# Mutating a minibinder against a CHAT domain-containing protein

The target is a CHAT domain-containing protein from Cyanobacteriota.

Target sequence: MSNNMLVKTILLIAANPKNTSQLRLDEEVREIDEGLRRANKREQFKLEQKWAVRSRDFYRAILDYQPQIVHFCGHGAGENGIVLEDETGQAVFVQADALSSMFKLFARKGVECVLLNACYSEVQAEAISQHINYVIGMTQTIGDKAAINFSVAFYDALGSGEEVEFAFELGCSQIIGLKEHLTPVLKKKR

Starting binder sequence: QPPFSRAAFDRLLVKALRYARRKRGGRPLSLEQENKVLRIVGEINARFPPEEREAQLDRVADV

Folding the sequences together gives this model.
């Protein structure tokens, strides 16, 4: 049987501006990369990373890499948005309306899944899910360990050939011991 | 824990944003006001131990 394999690109966007708390973003990225390198389907995935991201870097990275999966790691503030950098490296908010407008366009360019690994990101996830098939956000705060363990399990499942819904459930299962398994939420496009 | 506390920082930030909005009678903050709250929360996080930080939230009352 002939099998023409398509490579899915995971774009990791990391923002930890100097006027915010330090995060273990390098650990999160490294653990995800290690899991994918070990996976049975590792050749079906490519991991791209952008650090110290301003708003224009975010959409530029999506244009440049044409990812199917966009993963944001950083801070979040509920209605006020997720946190990116300005031109001086200081924190600025990017709100749900801006993200929704951007991902409305990028849905046509192959983005299928967005994971917002940021506290209080459910509002942004809901807004993005108007356009993107699967969006993961956090309903409340999520601890650093839970954020990493969820993401690692999620990508381990994808790298083994599972679909997004299974990967999400596995991610939640791996943070039950931390009592944070109800914090991640999966929003599906209507 | 310090300096790695995603949940603690973001919780403080959300509380600060809510407090500032409440001091304005519930009206939405402008983006500039929100960014000022962010800056102040960053200063609180850098200057005070975790257990004292919420006591500093009145610093955002006049953004």
């Amino acid at each position: 049987m002939s099998n023409n394999m398509l490579v899915k690109t995971i774009l990791l966007i990391a923002a930890n501006p100097k006027n915010t708390s330090q995060l273990r973003l390098d650990e999160e990225v490294r653990e995800i990369d290690e899991g994918l390198r070990r996976a049975n389907k590792r050749e079906q995935f490519k991991l791209e990373q952008k650090w110290a991201v301003r708003s224009r870097d975010f959409y530029r990275a999506i244009l440049d890499y044409q990812p199917q999966i966009v993963h944001f790691c950083g801070h979040g503030a509920g209605e006020n948005g997720i946190v990116l950098e300005d031109e001086t490296g200081q924190a600025v908010f990017v709100q749900a309306d801006a993200l929704s407008s951007m991902f409305k366009l990028f849905a046509r360019k192959g983005v299928e899944c967005v994971l917002l690994n940021a506290c209080y990101s459910e509002v942004q996830a809901e807004a993005i899910s108007q356009h993107i098939n699967y969006v993961i956000g956090m309903t409340q705060t999520i601890g650093d360990k839970a954020a990493i363990n969820f993401s690692v399990a999620f990508y381990d499942a994808l790298g083994s050939g599972e679909e997004v819904e299974f990967a999400f459930e596995l991610g939640c299962s791996q943070i039950i011991g931390l009592k944070e398994h109800l914090t991640p939420v999966l929003k599906k496009k209507r | 824990q310090p300096p790695f506390s995603r949940a603690a920082f973001d919780r403080l930030l959300v509380k600060a944003l809510r407090y500032a909005r409440r001091k304005r009678g519930g009206r939405p903050l402008s983006l500039e006001q929100e960014n000022k709250v962010l800056r102040i929360v960053g200063e609180i996080n850098a200057r005070f131990p975790p257990e004292e930080r919420e006591a500093q939230l009145d610093r955002v009352a006049d953004v």

Every structure and binding outcome here comes from a computed prediction, not a measurement.

## 1. F9N/E34H

In the starting binder, the first baseline, F9 rests against target T20, S21 and H75. Binder E34 hydrogen-bonds to target N80 and Q95 and touches F93. Would you keep the F9N/E34H mutant or drop it?

Result: Drop it; predicted binding suffers. Binder N9 hydrogen-bonds to target H75 and the S21 backbone but leaves T20, while H34 loses the bond to target Q95. The new polar contacts may not repay the loss of the aromatic ring, though either mutation could be responsible.

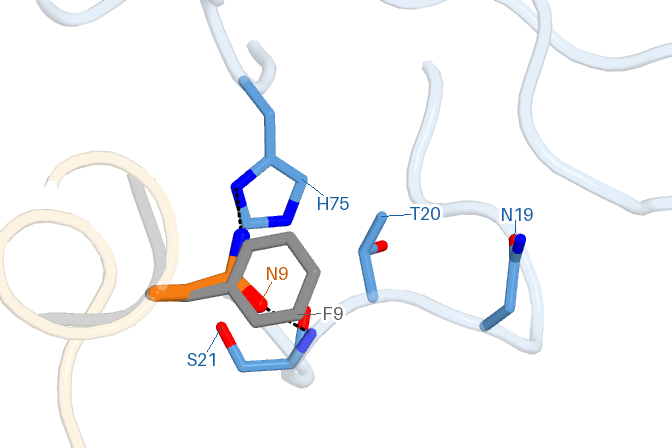
F9N, with the old side chain in gray, the new one in orange, and target N19, T20, S21 and H75 in blue. In every panel, a dashed line is a polar contact in that particular model; the text counts only contacts that most of the models share.

## 2. D10E/L13Y

On the binder's first helix, D10 hydrogen-bonds to target H75 and the G76 backbone and sits against C119 and Y120. Binder L13 touches target A77 and F93. Is binding predicted to be lower or higher after D10E/L13Y?

Result: Much lower. The mutant cannot be placed reliably on the target, so its contacts are unknown. Both side chains grow, which suggests crowding, but their effects cannot be separated.

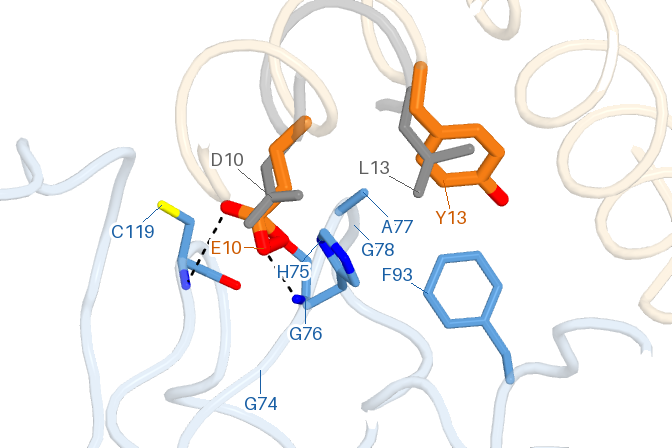
D10E/L13Y near target H75, G76, A77, F93 and C119.

## 3. R6H

Binder R6, on the first helix, forms salt bridges with target E28 and D144 and touches L23 and C119. Would dropping R6H from the panel mean missing a better binder?

Result: No, it is predicted to bind about the same, and the baseline stays. H6 keeps contact with target L23 and hydrogen-bonds to D144 and the I142 backbone. Binder N45 and A46 also reach target N19. These gains may offset the lost salt bridges.

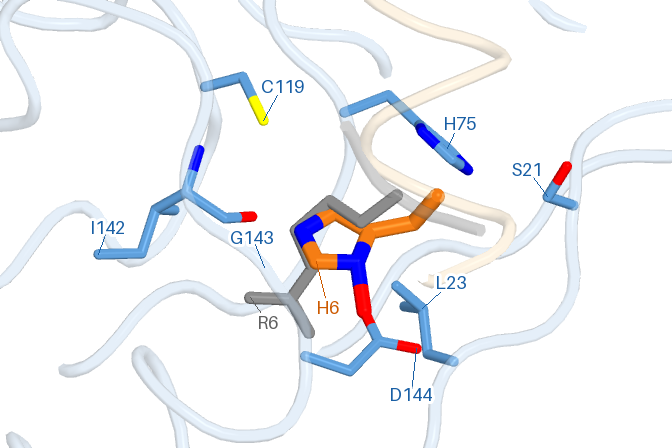
R6H among target L23, C119, I142 and D144.

## 4. F9K

F9K puts a flexible, charged side chain on the binder's first helix, where a ring meets target T20, S21 and H75. How would you characterise the binding outcome?

Result: Predicted binding is impaired. K9 touches only target S21, and the neighbours loosen too: binder D10 leaves target Y120, and binder L13 leaves target A77. Lysine probably lacks the broad nonpolar surface that helps seat this helix.

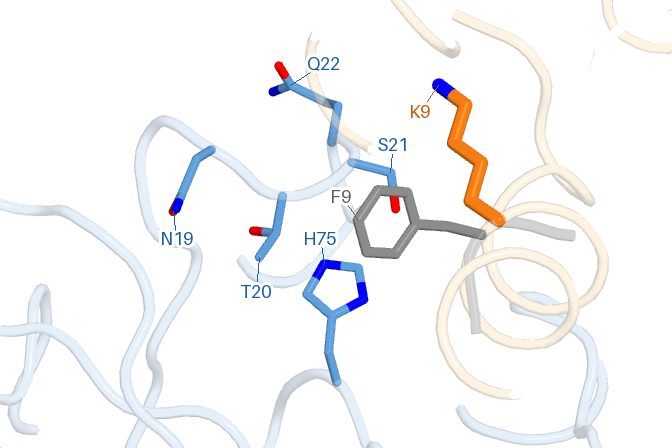
F9K beside target T20, S21, Q22 and H75.

## 5. D10Q

D10Q replaces the binder's short carboxylate, bonded to target H75 and the G76 backbone, with a longer, neutral amide. Would you keep this mutant or drop it?

Result: Drop it; predicted binding suffers greatly, and no dependable bound arrangement emerges. This single mutation shows that binder D10 matters in its own right. Its hydrogen bonds likely depend on aspartate's short reach, its charge, or both.

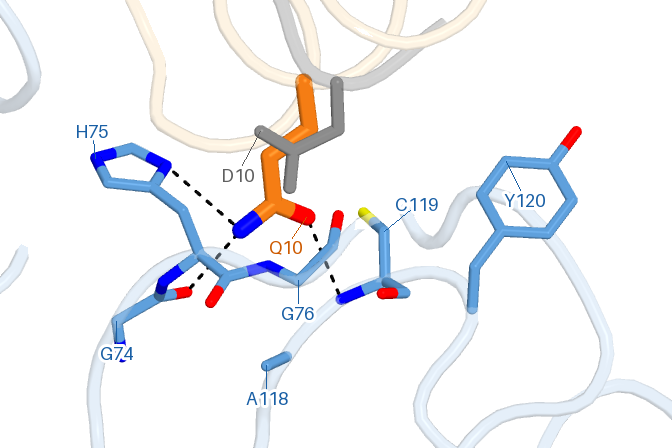
D10Q with target H75, G76, C119 and Y120.

## 6. P3R/F4M

In the binder's opening loop, P3 has no lasting target contact, while F4 lies against target Q22 and R24. Is predicted binding lower or higher after P3R/F4M?

Result: Higher, and this mutant becomes the baseline. R3 now contacts target Q22, while M4 only grazes target S21 and Q22. Binder N45 hydrogen-bonds to the target backbone at N19 and T20, and binder A46 meets target N19, although binder R6 loses its salt bridge to target E28. The altered loop may let the second helix settle closer; neither mutation can be credited alone.

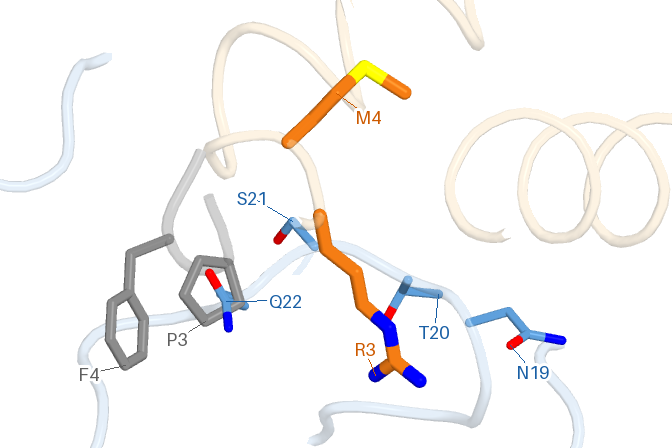
P3R/F4M near target N19, T20, S21 and Q22, with the old binder laid onto the new pose.

## 7. F9R/L17F

Binder F9 touches target T20, S21 and H75, and L17, farther along the same helix, touches target N80 and F93. Would leaving out F9R/L17F mean missing a better binder?

Result: No, drop it; predicted binding declines sharply. The modelled complex is too uncertain to read contacts from. Added charge at binder position 9 or added bulk at 17 could each disturb the fit.

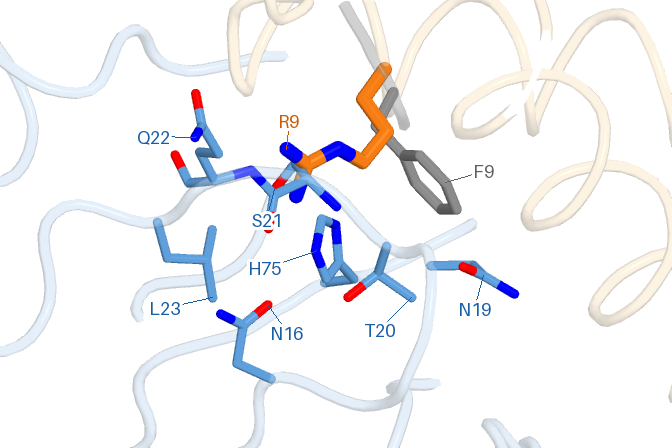
F9R near target N19, T20, S21 and H75, with the mutant laid onto the earlier design's pose.

## 8. Q1G/F48A

Q1G/F48A trims two binder loop residues, neither in steady contact with the target. How would you characterise the binding outcome?

Result: Predicted binding improves, and both mutations join the baseline. G1 and A48 make no lasting target contact either, so the contacts do not explain the gain, and it cannot be assigned to one mutation.

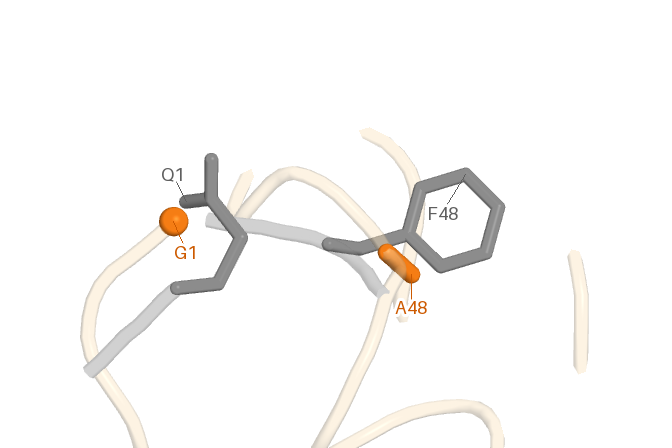
Q1G/F48A, with no target residue close enough to be drawn.

## 9. R6H/D10L

Binder R6 now forms a salt bridge with target D144 and hydrogen bonds with S21, N117 and I142. Binder D10 still bonds to target H75 and G76. Would you keep R6H/D10L or drop it?

Result: Drop it; predicted binding suffers severely, with no trustworthy placement of the binder. R6H was neutral on an earlier baseline, so D10L is the likelier cause: a leucine side chain cannot supply aspartate's hydrogen bonds.

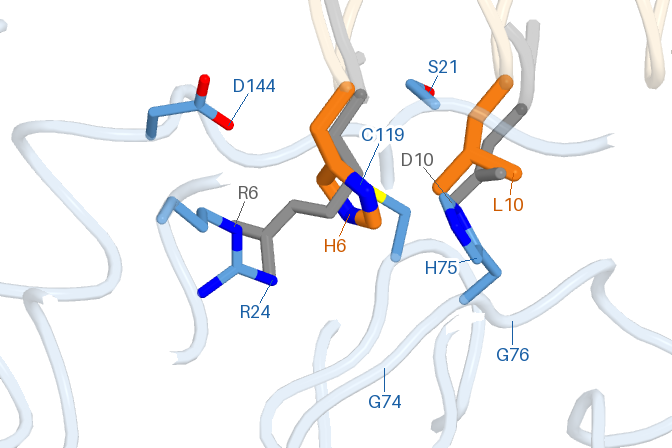
R6H/D10L among target S21, H75, G76, C119 and D144.

## 10. E34K

On the binder's second helix, E34 hydrogen-bonds to target N80 and Q95 and leans on F93. Is predicted binding lower or higher after the charge reversal E34K?

Result: Higher, and E34K enters the baseline. K34 keeps the same partners, so no new contact explains the gain. Lysine can likewise offer a nonpolar stem and a polar tip, and its positive charge may be better suited to the nearby target E79.

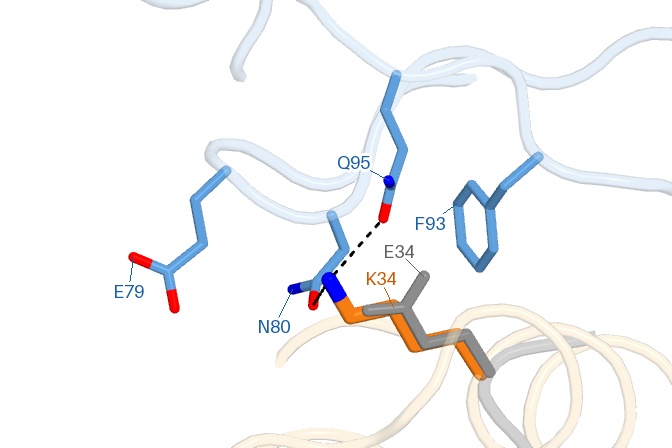
E34K beside target E79, N80, F93 and Q95.

## 11. L38V

Binder L38, on the second helix, covers a nonpolar patch of target strand residues: V83, A91, V92 and F93. Would dropping L38V mean missing a better binder?

Result: No, predicted binding is about the same, and the baseline keeps leucine. V38 reaches only target A91 and F93, while binder L31 gains contact with target F93. A smaller hydrophobic side chain seems sufficient here.

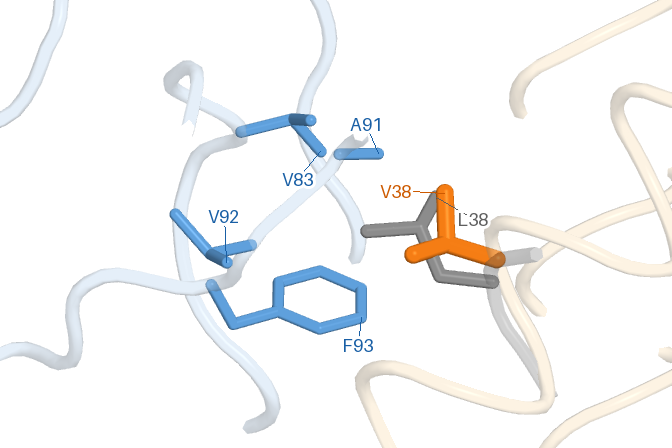
L38V against target V83, A91, V92 and F93.

## 12. N35I

Binder N35, also on the second helix, touches target V92 and hydrogen-bonds to the F93 backbone. How would you characterise the binding outcome of N35I?

Result: Predicted binding is strongly impaired. I35 merely brushes target A91 and F93, and binder D10 and L13 lose contact with target Y120 and F93, respectively. Although this target strand has nonpolar side chains, its backbone probably needs a polar partner, which isoleucine cannot provide.

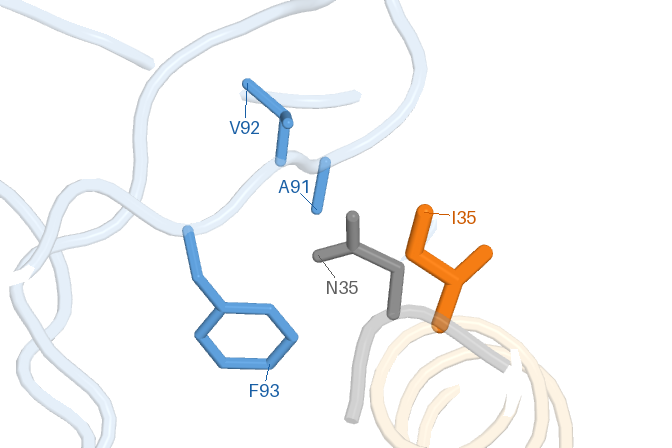
N35I beside target A91, V92 and F93.

## 13. F9R

F9R, now on its own, replaces the binder ring that lies against target T20, S21 and H75. Would you keep this mutant or drop it?

Result: Drop it; predicted binding suffers greatly, even without L17F. R9 keeps target H75 and bonds to the N19 backbone but leaves T20 and S21. Binder N45 loses its own bond to target N19. As with lysine, a long, charged side chain appears to be a poor substitute for nonpolar packing.

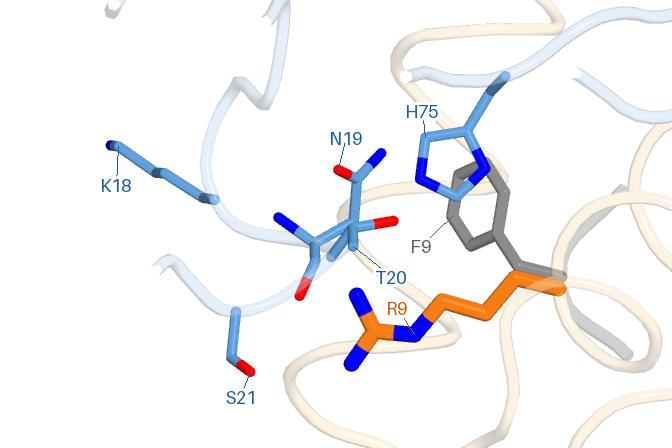
F9R with target K18, N19, T20, S21 and H75.

## 14. S5D/D10Q

Binder S5, in the opening loop, only skims target S21, while binder D10 bonds to target H75 and G76. Is predicted binding lower or higher after S5D/D10Q?

Result: Much lower. Q10 still touches target C119 and Y120, but the hydrogen bonds to H75 and G76 are gone. D5 makes only faint contact with target S21 and D144. Given the earlier result for D10Q alone, those lost bonds are the likely cause.

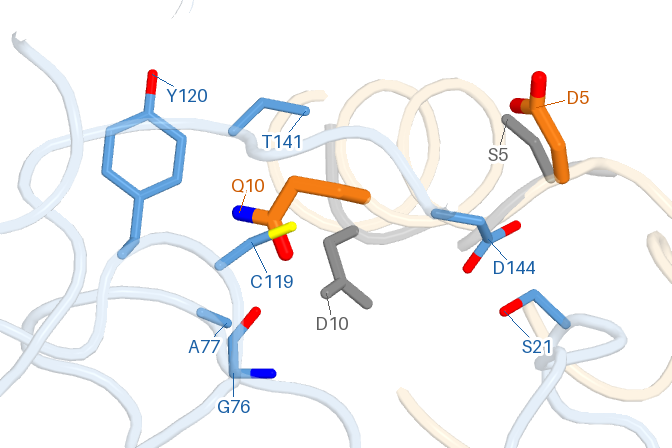
S5D/D10Q near target S21, G76, C119, Y120 and D144.

## 15. L13R

Binder L13 sits on the first helix against target A77 and F93. Would removing L13R from the panel mean missing a better binder?

Result: No, drop it; predicted binding declines steeply, and the mutant finds no convincing position on the target. Arginine probably forces a bulky, charged group against a nonpolar surface that cannot compensate for its loss of water.

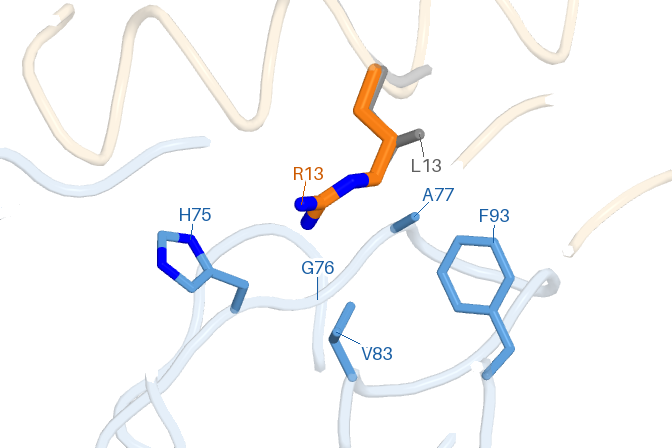
L13R among target H75, G76, A77, V83 and F93.

## 16. F9L

F9L puts a branched aliphatic side chain where the binder's phenylalanine meets target T20, S21 and H75. How would you characterise the binding outcome?

Result: Predicted binding is essentially unchanged, and the baseline keeps F9. L9 touches the same target residues, though a few contacts lapse elsewhere, including the salt bridge from binder R39 to target D86. Set beside lysine and arginine, leucine suggests that this position needs hydrophobic bulk more than aromaticity.

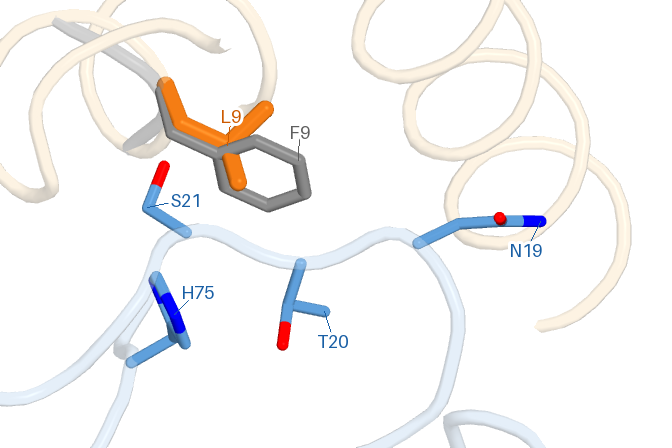
F9L beside target N19, T20, S21 and H75.

## 17. R6H/L13M

Binder R6 pairs with target D144, bonds to S21, N117 and I142, and touches L23 and H75. Binder L13 contacts target A77 and F93. Would you keep R6H/L13M or drop it?

Result: Drop it; predicted binding suffers. H6 reaches target R24, L25 and G74 but gives up the salt bridge and the bonds to N117 and I142. M13 adds target G76 and V83, while binder A7 and D10 lose target T141 and Y120, respectively. The helix may sit less well. R6H was neutral only on a different baseline, so L13M cannot be blamed alone.

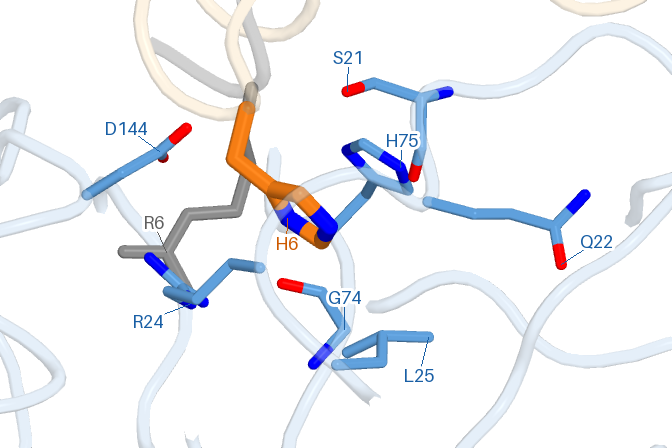
R6H among target S21, R24, L25, G74, H75 and D144.

## 18. L38Q

L38Q places an amide where the binder's leucine covers target V83, A91, V92 and F93. Is predicted binding lower or higher?

Result: Much lower. Q38 touches only target A91 and F93, and binder L13 loses target A77. Valine kept the same partners as glutamine at no apparent cost, so polarity against this nonpolar patch is the likelier problem.

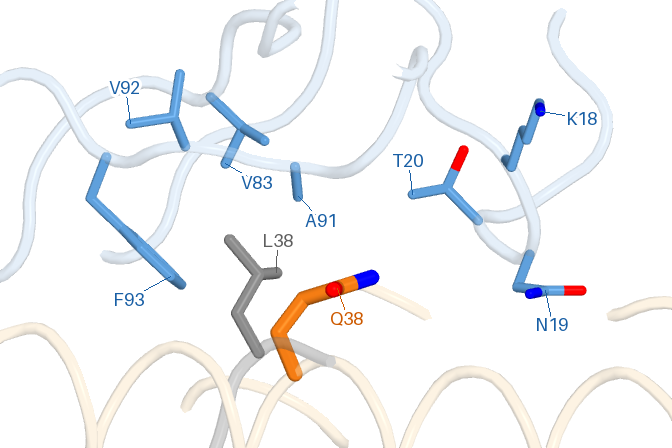
L38Q near target N19, V83, A91, V92 and F93.

## The final design and what the target wants

The best design carries Q1G/P3R/F4M/E34K/F48A and is predicted to bind far better than the start.

Final binder sequence: GPRMSRAAFDRLLVKALRYARRKRGGRPLSLEQKNKVLRIVGEINARAPPEEREAQLDRVADV

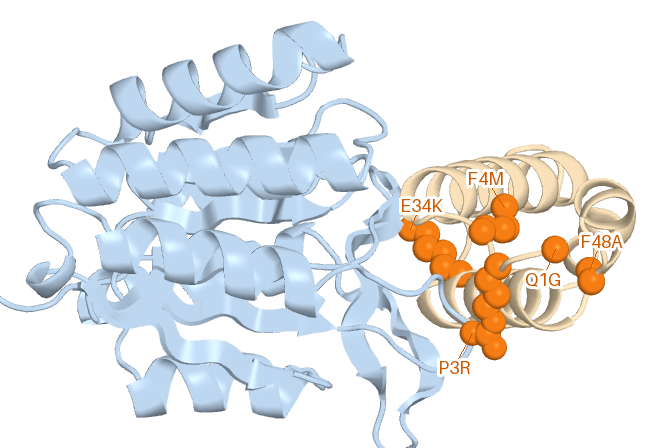
The final complex, with the target in pale blue, the binder in pale orange, and side chains that differ from the start as orange spheres.

On the binder's first helix, the predictions favor aspartate at position 10, hydrogen-bonded to target H75 and the G76 backbone. Every mutant lacking it fares far worse, although only glutamine is tested alone. Around it, they favor hydrophobic side chains: phenylalanine or leucine at 9, against target T20, S21 and H75, and leucine at 13, against target A77 and F93. Binder position 6 keeps arginine as a partner for target D144, with histidine tolerated in the starting design.

On the second helix, they favor lysine over glutamate at 34, asparagine at 35 to bond with the target F93 backbone, and leucine or valine at 38. The loop pairs P3R/F4M and Q1G/F48A also improve predicted binding, for less certain reasons.

The changes to avoid in the binder, by these predictions, are positive charge at 9 or 13, loss of the aspartate at 10, a nonpolar replacement such as isoleucine at 35, and a polar one such as glutamine at 38.